Q: The target is a GNAT family acetyltransferase from Mucilaginibacter, possibly one domain of it: MLIQIQNTTPADIPAIFNLYDEAIAYQKQVGNNYWLGFGVALIEKEINENRHFKILLDGKIGGTFIITLDDKLIWKLAQDDPAVYIHRIATAQASRGNDLVKHIIEWAKTYAQQHQLSFIRMDTGSGNQRLINYYERCGFTVINTNTTVDYTPDLPAHYESGIFTLLEMAVKY

The starting design is an 82-residue minibinder: MIRVDGGIMVVVLPLVDRDEESGETTEYDSWFIINRSQIPELLAYLAREYPDNGIDLEALREAMLQALADAEAAADADAASQ

Predicted starting complex, target first:
């Protein structure tokens, strides 16, 4: 199985929404807080800004994620360190068991080196200990387990009462 | 660009896709995350899917093998520095 990562294009938008639908269904099935969906204008903006990525398994889309270079909503008390923030990982059920998150992490190490960044950062809901343990085995350090956001109605609803665990990996040069 | 860490290799290649219907092309970087045993698989994939991208597959093969050799030598030097 050959794993390839590249930016998404507007032609990918139907497949992107299919991946989001599968991720939301899984979140509901396991009883977690779940995403309420995403508007096409947001996805188009992320694509146009080269912040939206697809994961290809033998040339076929099996996952997606986005990045940012800041995250004041979650990491509001973070120092002014140059970092890449990984968000919105969605994988097809058929693609699970291929270590796609480990591939994203190796991509992120390379991306961060290319862009002179010091950290790779992510967050997840604090109740998902299995996922947090998995990220730790991938080389992330838990920074904080009780972060909340200053919620406003224009934010995704899952932030309103969410408690987040912050995870960080230093980029080696 | 080729990055090697712990037996994992990231190969970054500028690729060009062409839409068969419109003739339009899109240029983008593609990141391949592979181990040593997948080098033949990557070369075969590039030959099959990107035959007109001008990729020198033999030179790429040698660059990947050299990057692995350099990573192994660096690890040996660290182990021997004590």
């Amino acid at each position: 199985m050959l794993i390839q990562i590249q930016n998404t294009t507007p032609a990918d938008i139907p497949a992107i929404f299919n991946l989001y639908d599968e991720a939301i269904a899984y979140q509901k099935q396991v009883g977690n807080n779940y995403w309420l969906g995403f508007g096409v204008a947001l996805i188009e903006k992320e694509i146009n800004e080269n912040r939206h990525f697809k994961i290809l398994l033998d040339g076929k889309i099996g996952g997606t994620f986005i990045i940012t270079l800041d995250d004041k909503l979650i990491w509001k008390l973070a120092q002014d360190d140059p970092a890449v923030y990984i968000h919105r990982i969605a994988t097809a059920q058929a693609s699970r068991g291929n270590d796609l998150v480990k591939h994203i992490i190796e991509w992120a190490k390379t991306y961060a080196q290319q862009h002179q960044l010091s950290f790779i950062r992510m967050d997840t809901g604090s109740g998902n200990q299995r996922l947090i343990n998995y990220y730790e085995r991938c080389g992330f350090t838990v920074i904080n387990t009780n972060t909340t956001v200053d919620y406003t109605p224009d934010l995704p609803a899952h932030y309103e009462s969410g408690i987040f665990t912050l995870l960080e990996m230093a980029v080696k040069y | 660009m080729i990055r090697v860490d712990g037996g994992i290799m990231v190969v970054v290649l500028p690729l060009v896709d062409r839409d068969e219907e419109s003739g339009e092309t899109t240029e983008y970087d593609s990141w391949f995350i592979i181990n040593r045993s997948q080098i033949p698989e990557l070369l075969a994939y590039l030959a099959r899917e990107y035959p007109d991208n001008g990729i020198d597959l033999e030179a790429l093969r040698e660059a990947m093998l050299q990057a692995l050799a350099d990573a192994e030598a660096a690890a040996d030097a660290d182990a021997a520095s004590q």

How does it sit?

A: Everything said here about structure and binding is computed, not measured. The binder's third strand pairs with the target's N-terminal strand, with backbone hydrogen bonds from W31 to target I5 and from I33 to target I3. Its first two strands lie against the target helix around E106 and T110, and its first helix covers target L2.

Q: Which is predicted to bind more tightly, the starting design or a mutant with D29T and W31Y?

A: In the third strand, D29 grazes target I5 and Q6, while W31 rests against target I5, W107 and T110. The predictions favor the mutant by far, and it becomes the current lead. Y31 gives up packing against I5 but keeps the backbone bond and adds a hydrogen bond to target Q114. That may explain the gain, though the still peripheral T29 could contribute.

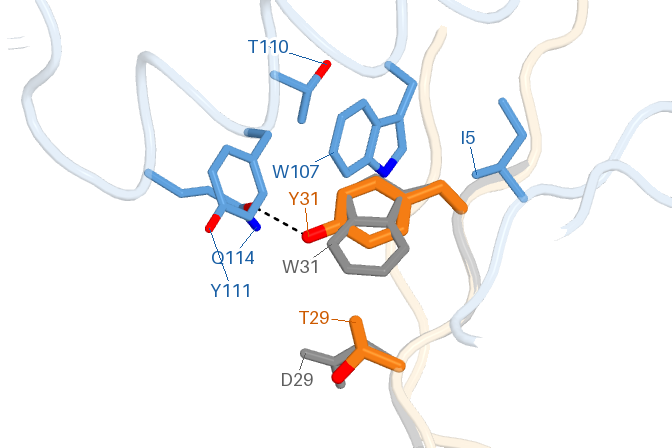
W31Y and D29T, with old side chains gray, new ones orange, and target I5, W107, T110, Y111 and Q114 blue. Dashes in these pictures mark polar contacts in a single prediction; the text counts only contacts that most of the models share.

Q: How would Y28F and E72D change modelled engagement?

A: Third-strand Y28 touches target Q6; E72, in the second helix, has no lasting contact. Predicted engagement strengthens, and both mutations are kept. F28 still touches Q6 and D72 stays uninvolved, so the contacts don't explain the gain.

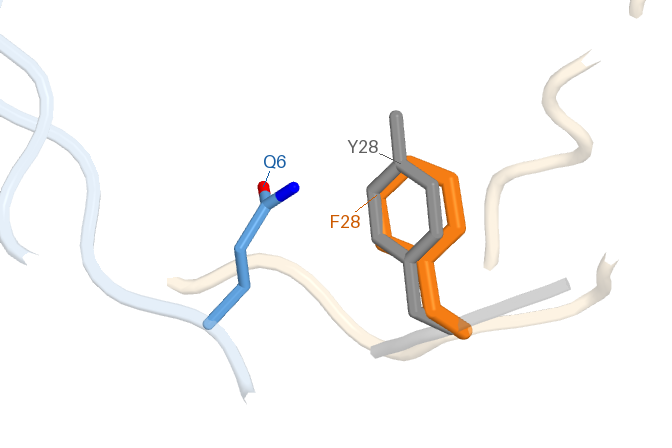
Y28F beside target Q6.

Q: Is a mutant with R3N, T29D, Y31Q and L42M expected to lose or gain affinity?

A: First-strand R3 forms a salt bridge with target E106, T29 is peripheral, Y31 meets the target helix, and first-helix L42 touches target L2. Predicted affinity falls sharply. No reliable pose emerges, perhaps because the salt bridge and aromatic ring go together.

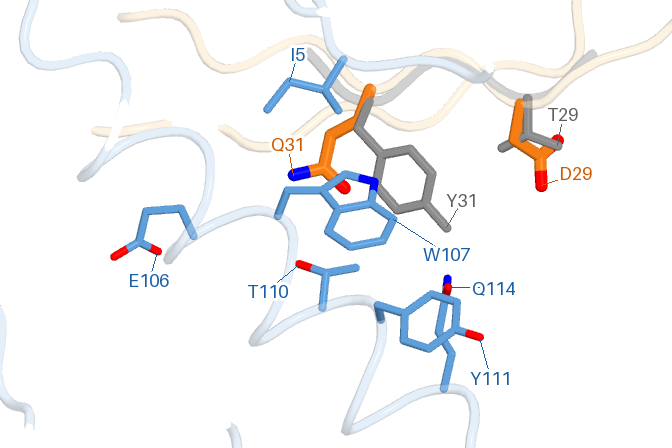
Y31Q and T29D near target I5, W107, T110 and Q114.

Q: Is combining M1I, R3K, S30W and F32W predicted to outperform the current lead?

A: Binder M1 and R3 lie on the target helix, S30 hydrogen-bonds to target Q4 and Q6, and F32 touches that Q4. The mutant is predicted to underperform badly. Its placement is uncertain; two tryptophans might crowd the paired strands.

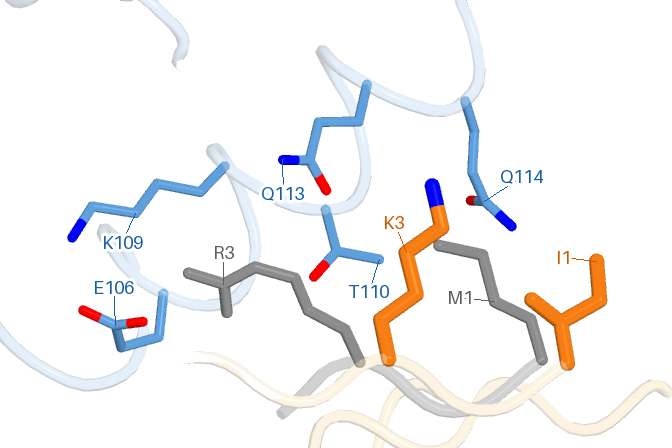
R3K and M1I near target E106, K109, T110 and Q114.

Q: Is the binder improved by P14E, E27P, S30T and D76A?

A: Of these, only S30 steadily contacts the target, at Q4 and Q6. Predicted binding improves, making this the current lead. T30 keeps both hydrogen bonds and adds packing against Q6, plausibly through its extra methyl group. Binder Y50 also replaces Y45 in bonding to target Q4. No single mutation can take the credit.

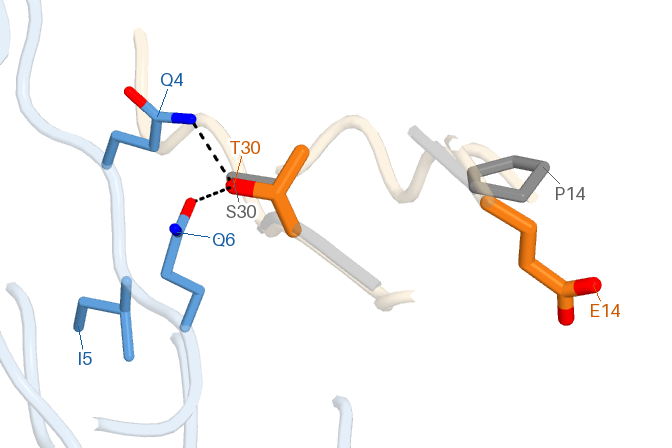
S30T and P14E, with target Q4, I5 and Q6.

Q: Which is predicted to bind more tightly, the current lead or a mutant with Y31P and L42A?

A: Y31 pairs with the backbone of target I5, and L42 covers target L2. The current lead wins by a wide predicted margin. The mutant has no dependable pose. Proline lacks the amide hydrogen used in strand pairing, and alanine offers less packing surface; either could matter.

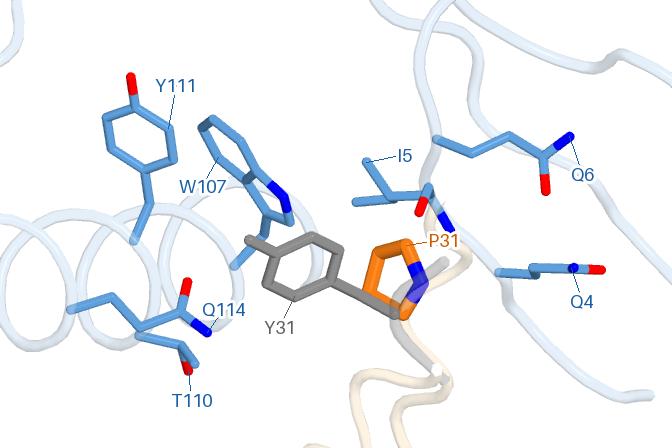
Y31P laid onto the earlier design's pose, near target I5, W107, T110 and Q114.

Q: What would Y45H and Y50L do to predicted engagement?

A: First-helix Y45 lies against target L2 and D58, and loop residue Y50 bonds to target Q4. Modelled engagement weakens greatly. H45 retains only L2, and L50 makes no stable contact, so losing both packing and a hydrogen bond probably hurts.

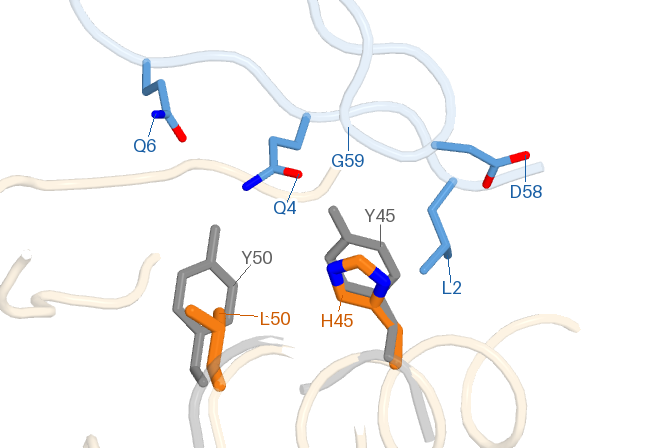
Y45H and Y50L near target L2, Q4 and D58.

Q: Is computed affinity lost or gained with M1T and F32H?

A: Binder M1 touches target T110 and Q114, and F32 touches target Q4. Predicted affinity drops. H32 still meets Q4, but T1 loses the helix, probably for lack of reach. Binder T30 and L42 also lose packing, although Y45 gains contacts.

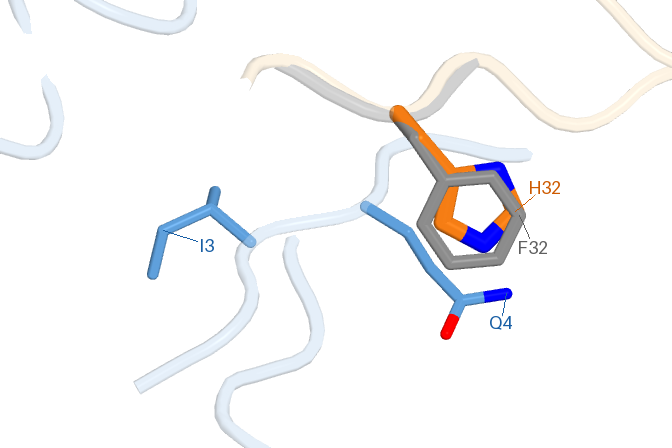
F32H beside target I3 and Q4.

Q: Would R3Q, I8M, F28V and I33L together beat the current lead?

A: R3 and second-strand I8 contact target E106, F28 meets target Q6, and I33 sits against target I5 and H103. No, computed binding is weaker. M8 and L33 touch more of the target, V28 keeps Q6, and Q3 bonds to target T110 and Q113. These gains may not repay losing the salt bridge and T30's bond to target Q4.

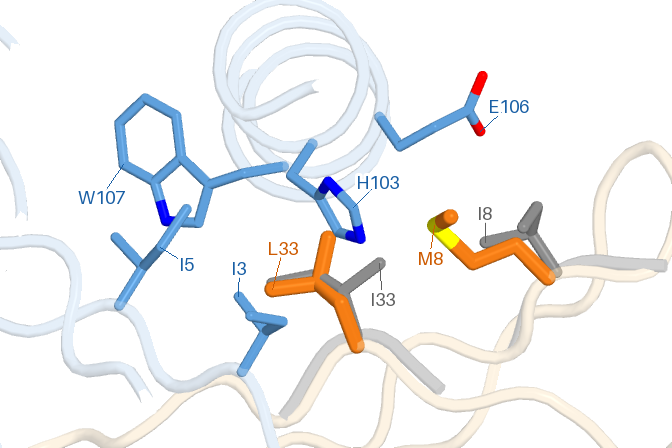
I33L and I8M among target I3, I5, H103, E106 and W107.

Q: Do V10R and T30L improve the binder?

A: Second-strand V10 lies against target E106 and T110, and T30 bonds to target Q4 and Q6. It appears not; predicted binding is far worse, with no trustworthy pose. Arginine may be too long here, and leucine's side chain cannot hydrogen-bond.

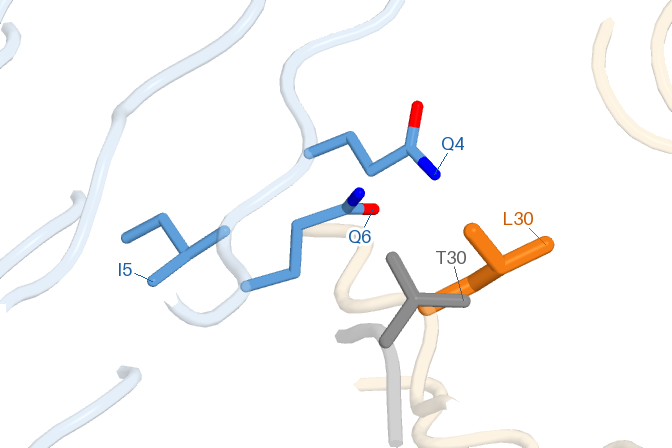
T30L overlaid on the earlier design's pose, beside target Q4, I5 and Q6.

Q: Compare a mutant carrying T30H, F32E, E41V and Y50N with the current lead: which is expected to bind more tightly?

A: T30, F32 and Y50 converge on target Q4, while first-helix E41 bonds to the backbone of target M1. The predictions strongly favor the current lead. The mutant cannot be placed reliably, possibly because so many partners of Q4 change at once.

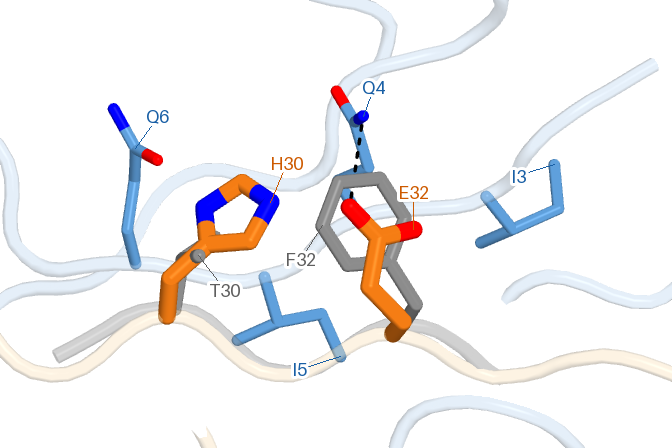
T30H and F32E along target I3, Q4, I5 and Q6.

Q: How would R3N and F32E alter modelled engagement?

A: R3 pairs with target E106 and touches target K109 and T110; F32 rests on target Q4. Engagement is expected to weaken. N3 bonds to target T110 and Q113, and E32 to Q4. However, the salt bridge disappears, as do the bonds from T30 and Y50 to Q4, apparently a poor trade.

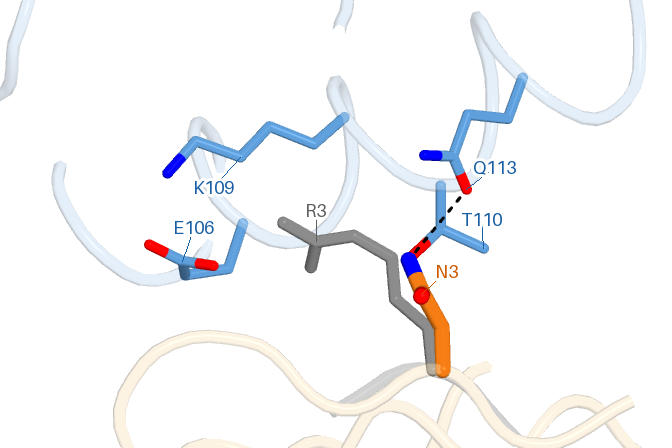
R3N near target E106, K109, T110 and Q113.

Q: Do I33Q and Y50N raise or lower computed affinity?

A: I33 nestles against target I5 and H103, and Y50 bonds to target Q4. Predicted affinity is much lower. Q33 keeps the strand pairing and bonds to the target helix backbone but loses I5, while N50 disengages. A polar group in a largely hydrophobic site may be part of the cost.

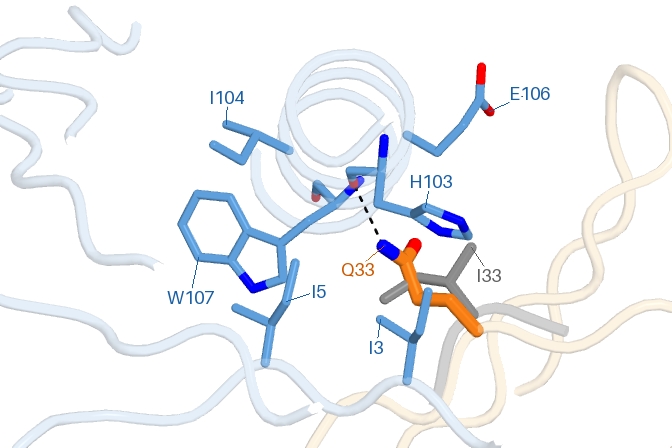
I33Q among target I3, I5, H103 and W107.

Q: Is it fair to say that T30I with L42F outperforms the current lead in the predictions?

A: T30 bonds to target Q4 and Q6, and L42 covers target L2. No, it is predicted to underperform. I30 touches both glutamines without hydrogen bonding, and F42 only brushes L2, suggesting that extra bulk cannot replace a hydroxyl or a close fit.

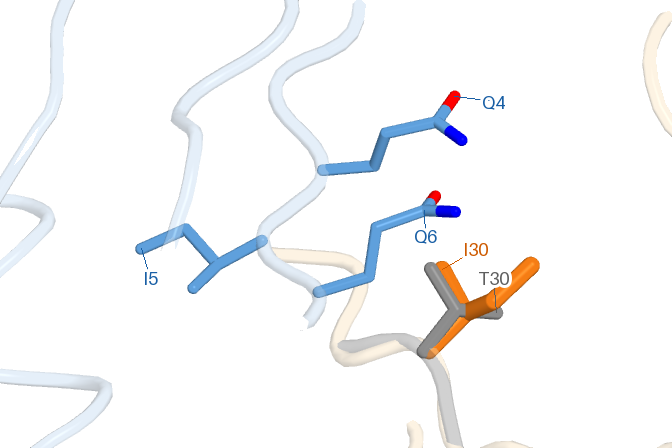
T30I beside target Q4, I5 and Q6.

Q: Is the binder better with R3G and Y45R?

A: R3 bridges to target E106, and Y45 touches target L2 and D58. Apparently not; modelled binding worsens. R45 gains a salt bridge to D58, but G3 scarcely reaches the target, and binder L42 and Y50 lose contacts. The losses seem to outweigh the new charge pair.

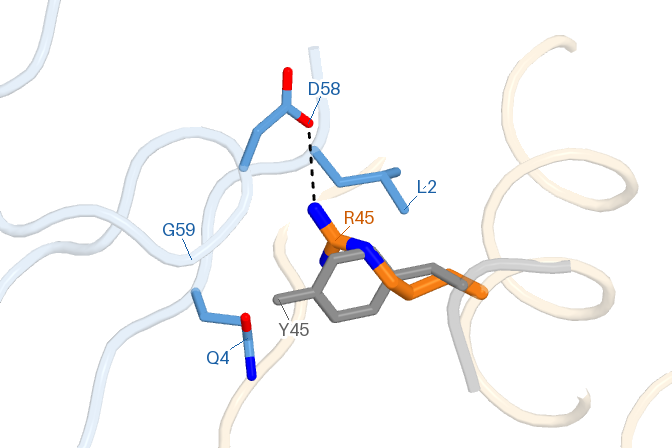
Y45R near target L2, Q4, D58 and G59.

Q: Which is expected to be tighter, the current lead or a mutant with R3Y, Y31F, F32R and Y50E?

A: R3 pairs with target E106, Y31 bonds to target Q114, and F32 and Y50 meet target Q4. The current lead is predicted to be far tighter. The mutant's pose is unresolved; removing the salt bridge and both tyrosine hydroxyls may contribute.

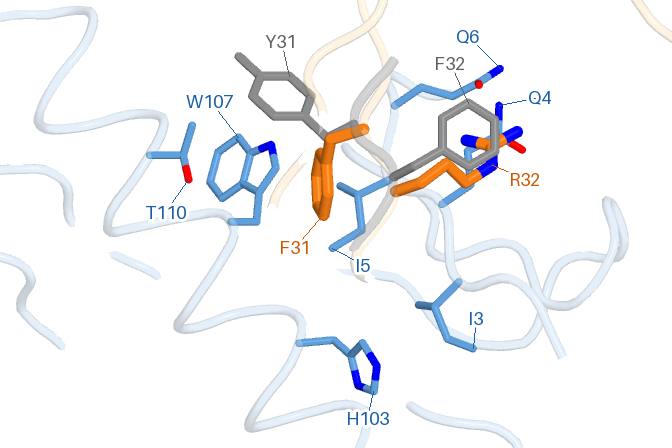
Y31F and F32R placed on the earlier design's pose, near target Q4, I5, W107 and T110.

Q: Which design is best overall?

A: The one combining D29T, W31Y, Y28F, E72D, P14E, E27P, S30T and D76A. Its interface is confidently modelled, and its predicted binding is far better than the starting design's: MIRVDGGIMVVVLELVDRDEESGETTPFTTYFIINRSQIPELLAYLAREYPDNGIDLEALREAMLQALADADAAAAADAASQ

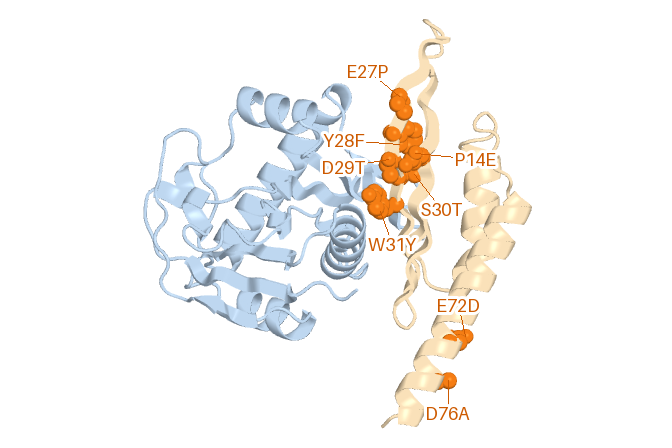
The final complex, with the target pale blue, the binder pale orange, and side chains that differ from the start as orange spheres.

Q: What does this target want from a binder?

A: The predictions favor strand pairing from binder positions 31 and 33 to target I5 and I3, with tyrosine at 31 reaching target Q114 and hydrophobic isoleucine at 33. Around target Q4 and Q6, they favor a small hydroxyl-bearing residue at 30, phenylalanines at 28 and 32, and tyrosine at 50. Binder M1, V10 and positively charged R3 hold the target helix, while L42 and Y45 supply packing over target L2.

Because mutations came in groups, these preferences are inferences. The predictions argue against proline at 31, bulk at 30, polar replacements at 32 or 33, and trading away R3's salt bridge to target E106 for contacts elsewhere.